Recognition of a ChsH2-type zinc ribbon protein by a nanobody

The target is a ChsH2 rubredoxin-like zinc ribbon domain-containing protein from Bacillota, possibly a single domain of it. Its site combines strands, helices and loops, with hydrophobic patches lying among charged side chains and exposed backbone.

Target sequence: MAIKLEKVVEKFYLSLEEGKIMGRKCPKCGNVEFPPVYACNECGNYETEWYEISGKAKLHSIVLPAALSSKPEYKKMGKFAYGEVELEEGTRLNAVVRGISKKNRAELTEKLPLNIHASIIDRDGGFKTVVFDPDEE

Starting nanobody (VHH): QVQLQESGGGLVQPGGSLRLSCAASGSDLFIANVGWYRQAPGKQREPVAISRTGRPPNYAEPVKGRFTISRDNAQNKVYLQMNSLKPEDTAVYYCWLFDTFDGSESWGQGTQVTVSS

Backbone model:
């Protein structure tokens, strides 16, 4: 049964309140979408299913955000960068990765790919979101 | 707040080309999923080309090989190059953005593309 995008977004954020990070899995081709969408990006199937991602991932690149980023939450997160992320499920996305700054970027880049994990954080308006943090080695 | 502004629509003869542009503000394209949808009169809005972060673009079957989505993350712009246009491509084209950090979905106001002789 096809699901509308607004319901996908609603359930995703409500699930974060319960500590669950939800994506959508395509039963036709097995692809896992994250963030969740209403149709499979690989095969176009609209009858995807809710799937809880493990949160385990790898970081493949580090991109420092532009100085003109205006999101209020960025000011509260401490040091972070953007990066190309590969979930344990094989899903690729670009995301926020904390604990990376101009001071340690070169060192961390030499260690790529880094093991990272998804974390749920608070954002403005009382909602939650997902960022990634490096695993401790 | 995310804002999207499309441009580049117009009248074109069959076989012609157009390039649509979408300027985004309030979201970094690097961490956004973006795309183009279209809606012809009397039909539902349908995806045309979707660019998700970390992945190759996906295209609707009727436009594969003729349309190309691209991004300029530095200028925060999304493009749709439409070649070999056909009358059935006539529609209002909407820029779409999903900010993966704050979970917001945003749409532009649309730009009309008309393909006729």
């Amino acid at each position: 049964m096809a699901i509308k995008l607004e319901k996908v977004v609603e359930k995703f954020y409500l699930s974060l309140e319960e500590g669950k990070i939800m994506g959508r899995k395509c039963p036709k081709c097995g692809n896992v979408e994250f963030p969740p969408v209403y149709a499979c990006n690989e095969c176009g199937n609209y009858e995807t299913e809710w799937y809880e991602i493990s949160g385990k991932a790898k970081l493949h690149s580090i991109v420092l955000p532009a100085a003109l980023s205006s999101k209020p939450e960025y000011k509260k997160m401490g040091k972070f960068a953007y990066g190309e992320v590969e979930l344990e499920e094989g899903t690729r996305l670009n995301a926020v990765v904390r604990g990376i700054s101009k001071k340690n970027r070169a060192e961390l880049t030499e260690k790529l790919p880094l093991n990272i994990h998804a974390s749920i954080i608070d954002r403005d308006g009382g909602f939650k979101t997902v960022v990634f943090d490096p695993d401790e080695e | 707040q995310v804002q999207l502004q499309e441009s580049g629509g117009g009248l074109v003869q069959p076989g012609g080309s157009l390039r649509l542009s979408c300027a985004a503000s309030g979201s970094d394209l690097f961490i956004a999923n973006v795309g183009w949808y279209r809606q012809a009169p009397g039909k539902q809005r349908e995806p045309v080309a979707i660019s998700r972060t970390g992945r190759p673009p996906n295209y609707a079957e009727p436009v594969k090989g003729r349309f190309t989505i691209s991004r300029d993350n530095a200028q925060n712009k999304v493009y749709l190059q439409m070649n070999s246009l056909k009358p059935e491509d006539t529609a209002v084209y909407y820029c779409w953005l999903f900010d993966t950090f704050d979970g917001s979905e945003s749409w532009g106001q649309g730009t009309q593309v008309t393909v006729s002789s």

All structures and outcomes here come from computation, not from measurement. Numbering runs sequentially along each chain and follows no antibody scheme. Each round makes substitutions in the template, the best nanobody so far.

Round 1 combines N33D in CDR1 with D102E in CDR3. N33 has no steady contact, while D102 forms a salt bridge with target K71 and backbone hydrogen bonds to target Y13 and R123. The predicted effect is stronger binding, and both substitutions enter the template. E102 keeps the bridge, loses the Y13 bond and lies against R123, while D33 still has no steady partner. The longer acid may fit better, but neither change is tested alone.

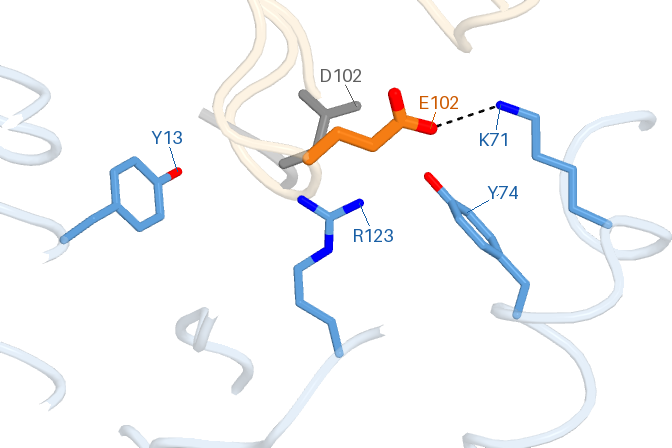
D102E, with the old side chain gray, the new one orange, and target Y13, K71, Y74 and R123 blue. The close-ups each come from a single predicted structure, whose polar contacts are dashed; the text follows the consensus of the predictions, so the two can differ.

Round 2 makes F30Y in CDR1, where F30 rests against target V63, Y82, G83 and N94. The substitution appears to have little effect on predicted binding, and the template stands. Tyrosine keeps the V63 and Y82 packing and a backbone bond to N94, which suggests that the site can accommodate a hydroxyl.

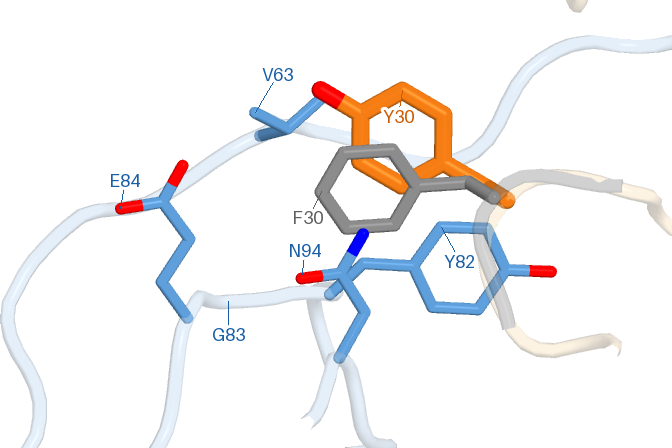
F30Y beside target V63, Y82, G83 and N94.

Round 3 pairs G26N in CDR1 with R52Y in CDR2. The G26 backbone bonds to target K71, while R52 bridges to target E33, bonds to the P35 backbone and touches V37. With these substitutions, the complex is expected to be far less stable, so neither is kept. N26 only grazes K71, and Y52 meets target V37 and N41 without either polar link. Losing the charge pair is a plausible cause, though G26N may contribute.

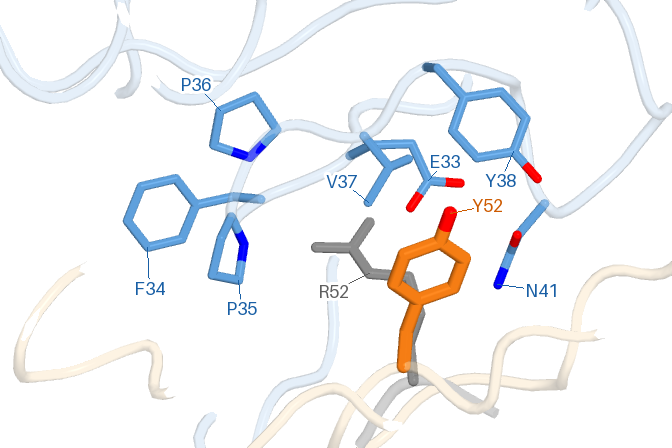
R52Y beside target E33, P35, V37 and N41.

Round 4 makes R55T in CDR2. R55 also pairs with target E33, and it bonds to the backbone of target F34 and R92. Predicted binding afterward is much weaker, and the template stays. Threonine merely brushes target N41 and R92, presumably lacking both the reach and the charge for that network.

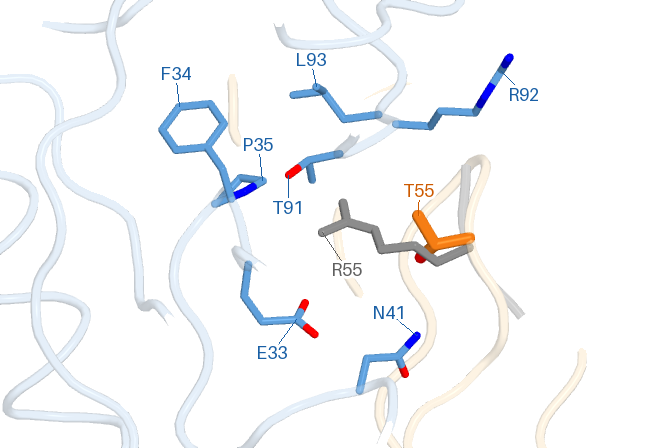
R55T beside target E33, F34, N41 and R92.

Round 5 joins S27A in CDR1 to E102Y. S27 scarcely meets target L68, while E102 engages target K71 and R123. The likely effect is that modelled binding gets neither stronger nor weaker, and the pair is dropped. A27 has no steady contact. Y102 lies against target K71, E73 and R123 and hydrogen-bonds to E73, perhaps offsetting the lost salt bridge.

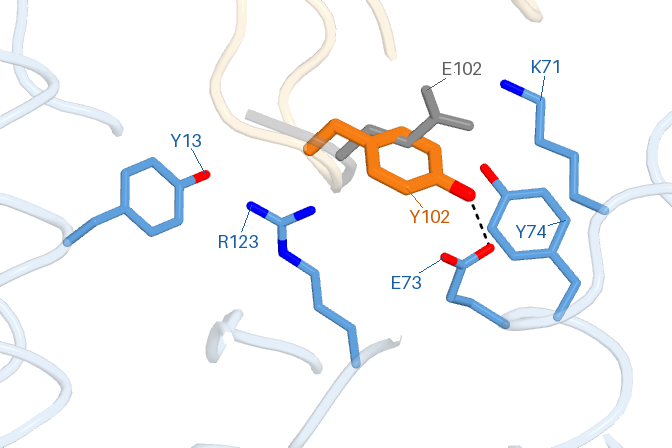
E102Y beside target K71, E73 and R123.

Round 6 makes F30M, replacing the ring that sits against target V63, Y82, G83 and N94. This appears to impair predicted binding severely, so F30 remains. Methionine keeps the same partners as tyrosine did, and the contacts at this position do not explain the difference. A flat, rigid ring may suit the surface better than a flexible chain. Elsewhere, binder T100 loses a backbone bond to target Y13.

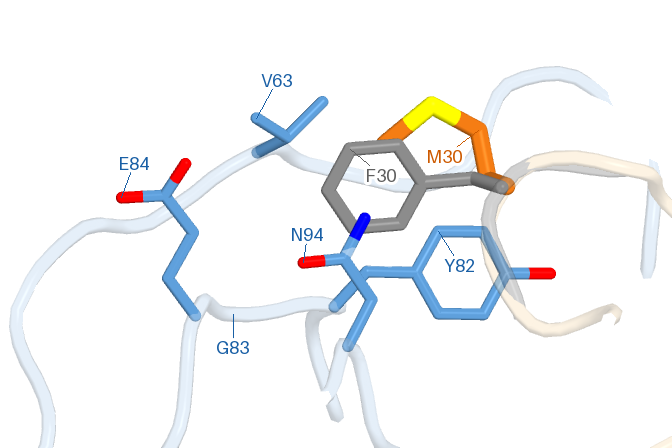
F30M beside target V63, Y82 and N94.

Round 7 makes G26F, at the glycine whose backbone bonds to target K71. With phenylalanine there, the complex is expected to be about as stable as before, and the template is unchanged. The bond survives and the ring finds no steady partner, so the position seems to act through its main chain.

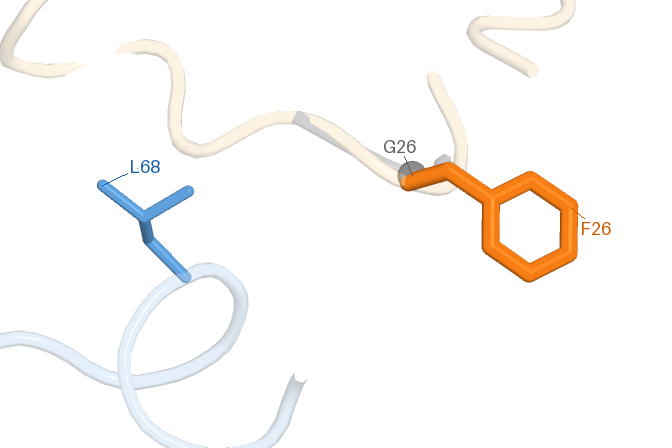
G26F near target L68.

Round 8 makes G54A in CDR2, where glycine only skims target R92, L93 and N94. Computed binding after this substitution is stronger, and A54 joins the template. Alanine settles against target E84, R92 and L93, its methyl group probably filling a small gap beside these strands.

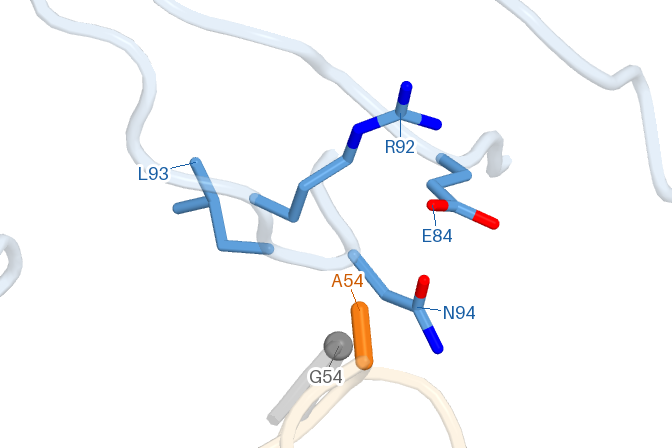
G54A beside target E84, R92, L93 and N94.

Round 9 combines I31V in CDR1 with A54P. I31 contacts target Y82, N94 and A95, and A54 contacts target E84, R92 and L93. The predicted effect is weaker binding, and both are discarded. The new residues keep those partners, but binder R52 loses its links to target E33 and P35, and binder T53 its bond to the target N94 backbone. Proline may distort CDR2, although the smaller valine could share responsibility.

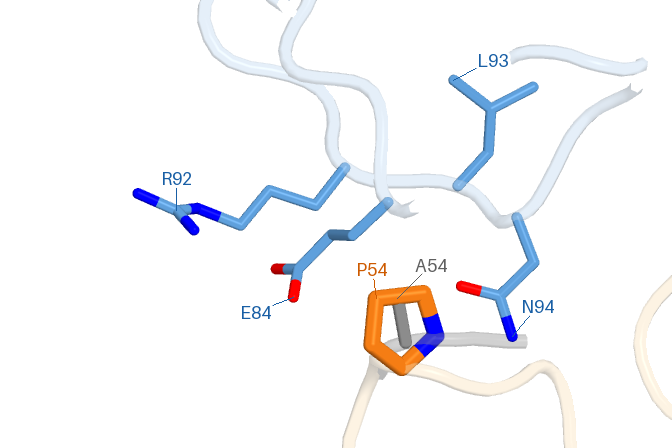
A54P beside target E84, R92 and L93.

Round 10 makes F30S, at the ring now touching target V63, Y82 and N94. The change appears to impair modelled binding and is not kept. Serine retains the N94 backbone bond but packs only against Y82, which again suggests a preference for an aromatic side chain.

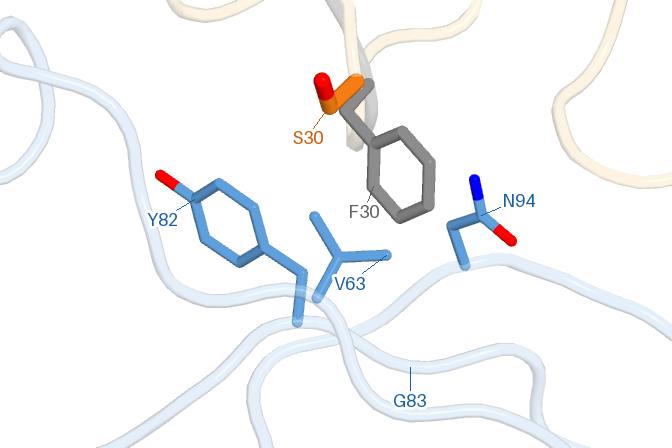
F30S beside target V63, Y82 and N94.

Round 11 pairs G26D with S27G. G26 has its backbone bond to target K71, and S27 has no steady contact. Given both substitutions, the complex is predicted to be about equally stable, so the template holds. D26 loses the bond and G27 just reaches K71, suggesting that this edge of CDR1 contributes little.

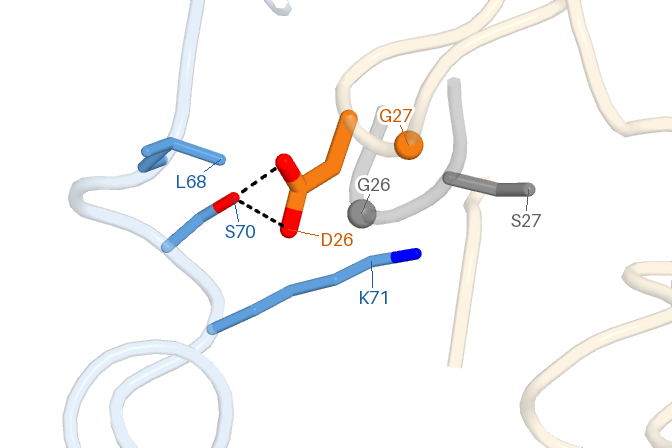
G26D and S27G near target L68, S70 and K71.

Round 12 combines I31L with G103F in CDR3. I31 lies against target Y82, N94 and A95, while G103 hardly reaches target Y13. Predicted binding afterward is stronger, and the template takes both. L31 keeps the same partners, and F103 spreads over target F12, Y13 and P35, with a backbone bond to Y13. Covering this hydrophobic patch is a reasonable explanation, but the share due to leucine is unknown.

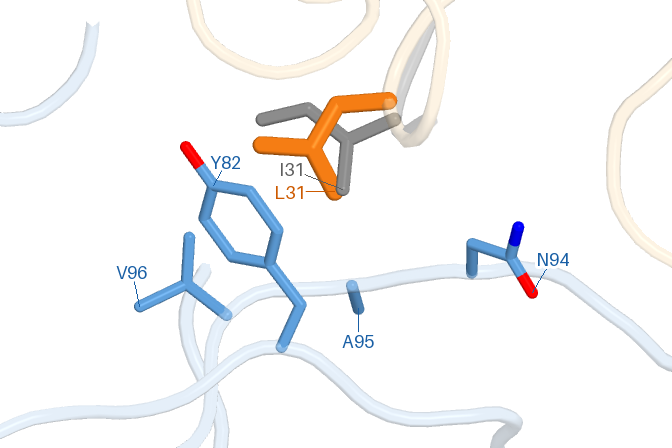
I31L beside target Y82, N94 and A95.

Round 13 joins S27F to N58L in CDR2. S27 is free of steady contacts, while N58 bonds to the backbone of target N41. The expected effect is that binding weakens, and neither is retained. F27 makes only glancing contacts, and L58 touches target M1, Y38 and N41. The leucine side chain cannot hydrogen-bond, and binder P56 also loses its bond to N41, so the new packing may not repay the polar losses.

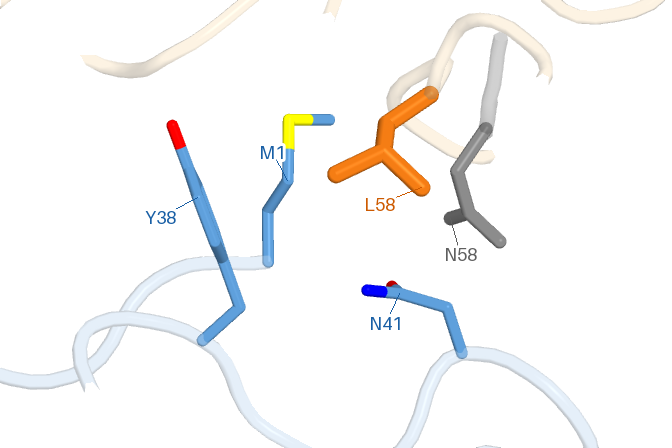
N58L beside target M1, Y38 and N41.

Round 14 makes R55N, at the arginine linking target E33, F34 and R92. It appears to impair computed binding, and R55 stays. Asparagine bonds to target N41 and the R92 backbone but gives up E33 and F34. As with threonine, a short neutral group seems a poor replacement for a long cation.

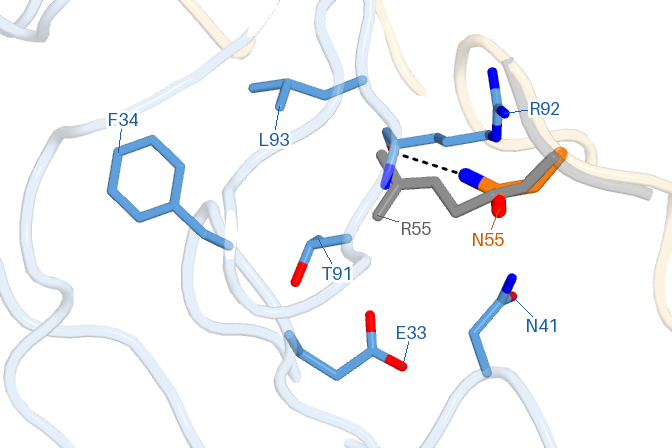
R55N beside target E33, F34, N41 and R92.

Round 15 pairs D33E with T53H in CDR2. Binder D33 by now touches target Y38, and T53 lies against target N94 and bonds to its backbone. With both substitutions, the complex is predicted to be far less stable, and the template stands. The new glutamate leaves Y38, H53 loses the N94 bond, and binder R52 and R55 each lose a bond to the target backbone. Either larger side chain might displace CDR2.

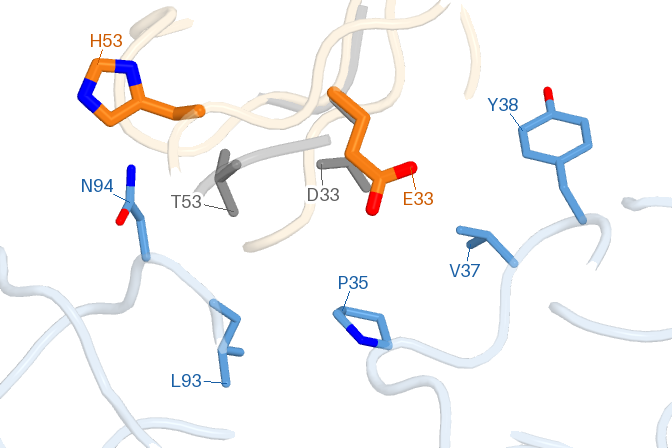
T53H and D33E near target V37, Y38 and N94.

Round 16 combines D33L with W96F at the base of CDR3. Both original residues rest against target Y38. Modelled binding afterward is much weaker, and the pair is rejected. L33 still meets Y38, but F96 has no steady contact, and binder R52, R55 and P56 lose their bonds to target P35, F34 and N41, respectively. The acid may help position CDR2, or the larger ring may be needed against Y38, and this round cannot separate the two.

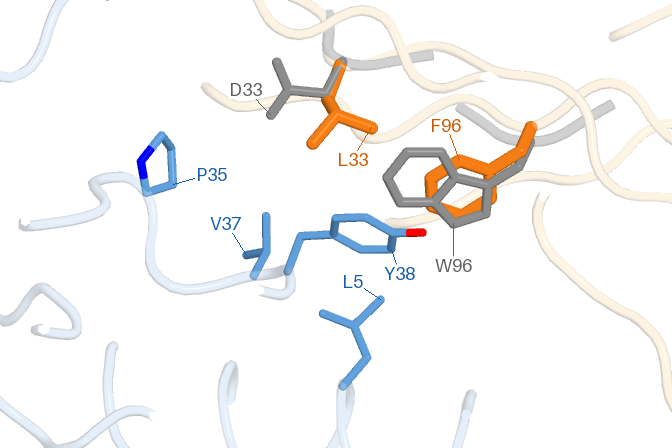
D33L and W96F near target L5, P35, V37 and Y38.

The best design is the template from round 12, carrying I31L, N33D, G54A, D102E and G103F. It is predicted to bind far better than the starting nanobody, and its interface is modelled with confidence.

Final sequence: QVQLQESGGGLVQPGGSLRLSCAASGSDLFLADVGWYRQAPGKQREPVAISRTARPPNYAEPVKGRFTISRDNAQNKVYLQMNSLKPEDTAVYYCWLFDTFEFSESWGQGTQVTVSS

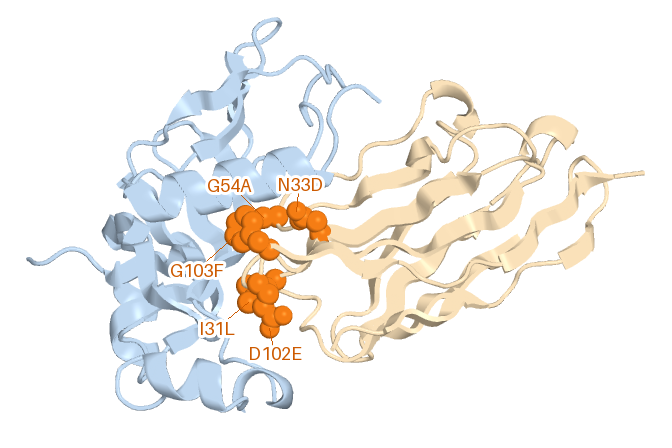
The final complex, with the target pale blue, the binder pale orange and the side chains that differ from the start as orange spheres.

The predictions favor a polar CDR2 with hydrophobic packing from the other two loops. In CDR2, arginines at 52 and 55 pair with target E33, T53 and N58 bond to exposed target backbone, and alanine suits position 54 better than glycine. In CDR1, position 30 favors an aromatic ring against target V63 and Y82, with L31 alongside. In CDR3, F101 sits among target Y74, M77, V96 and V131, though it is never varied, and F103 covers target F12, Y13 and P35. Binder D33 and W96 meet target Y38, and position 102 appears to accept glutamate or tyrosine near target K71.

The substitutions at binder positions 26 and 27 bring no predicted gain. The clearest things to avoid are a short neutral residue at 55 and a nonaromatic one at 30. On the less direct evidence of paired substitutions, the predictions also disfavor proline at 54 and changes at 33, 52, 53, 58 or 96 that disturb the hydrogen bonds between CDR2 and the target backbone.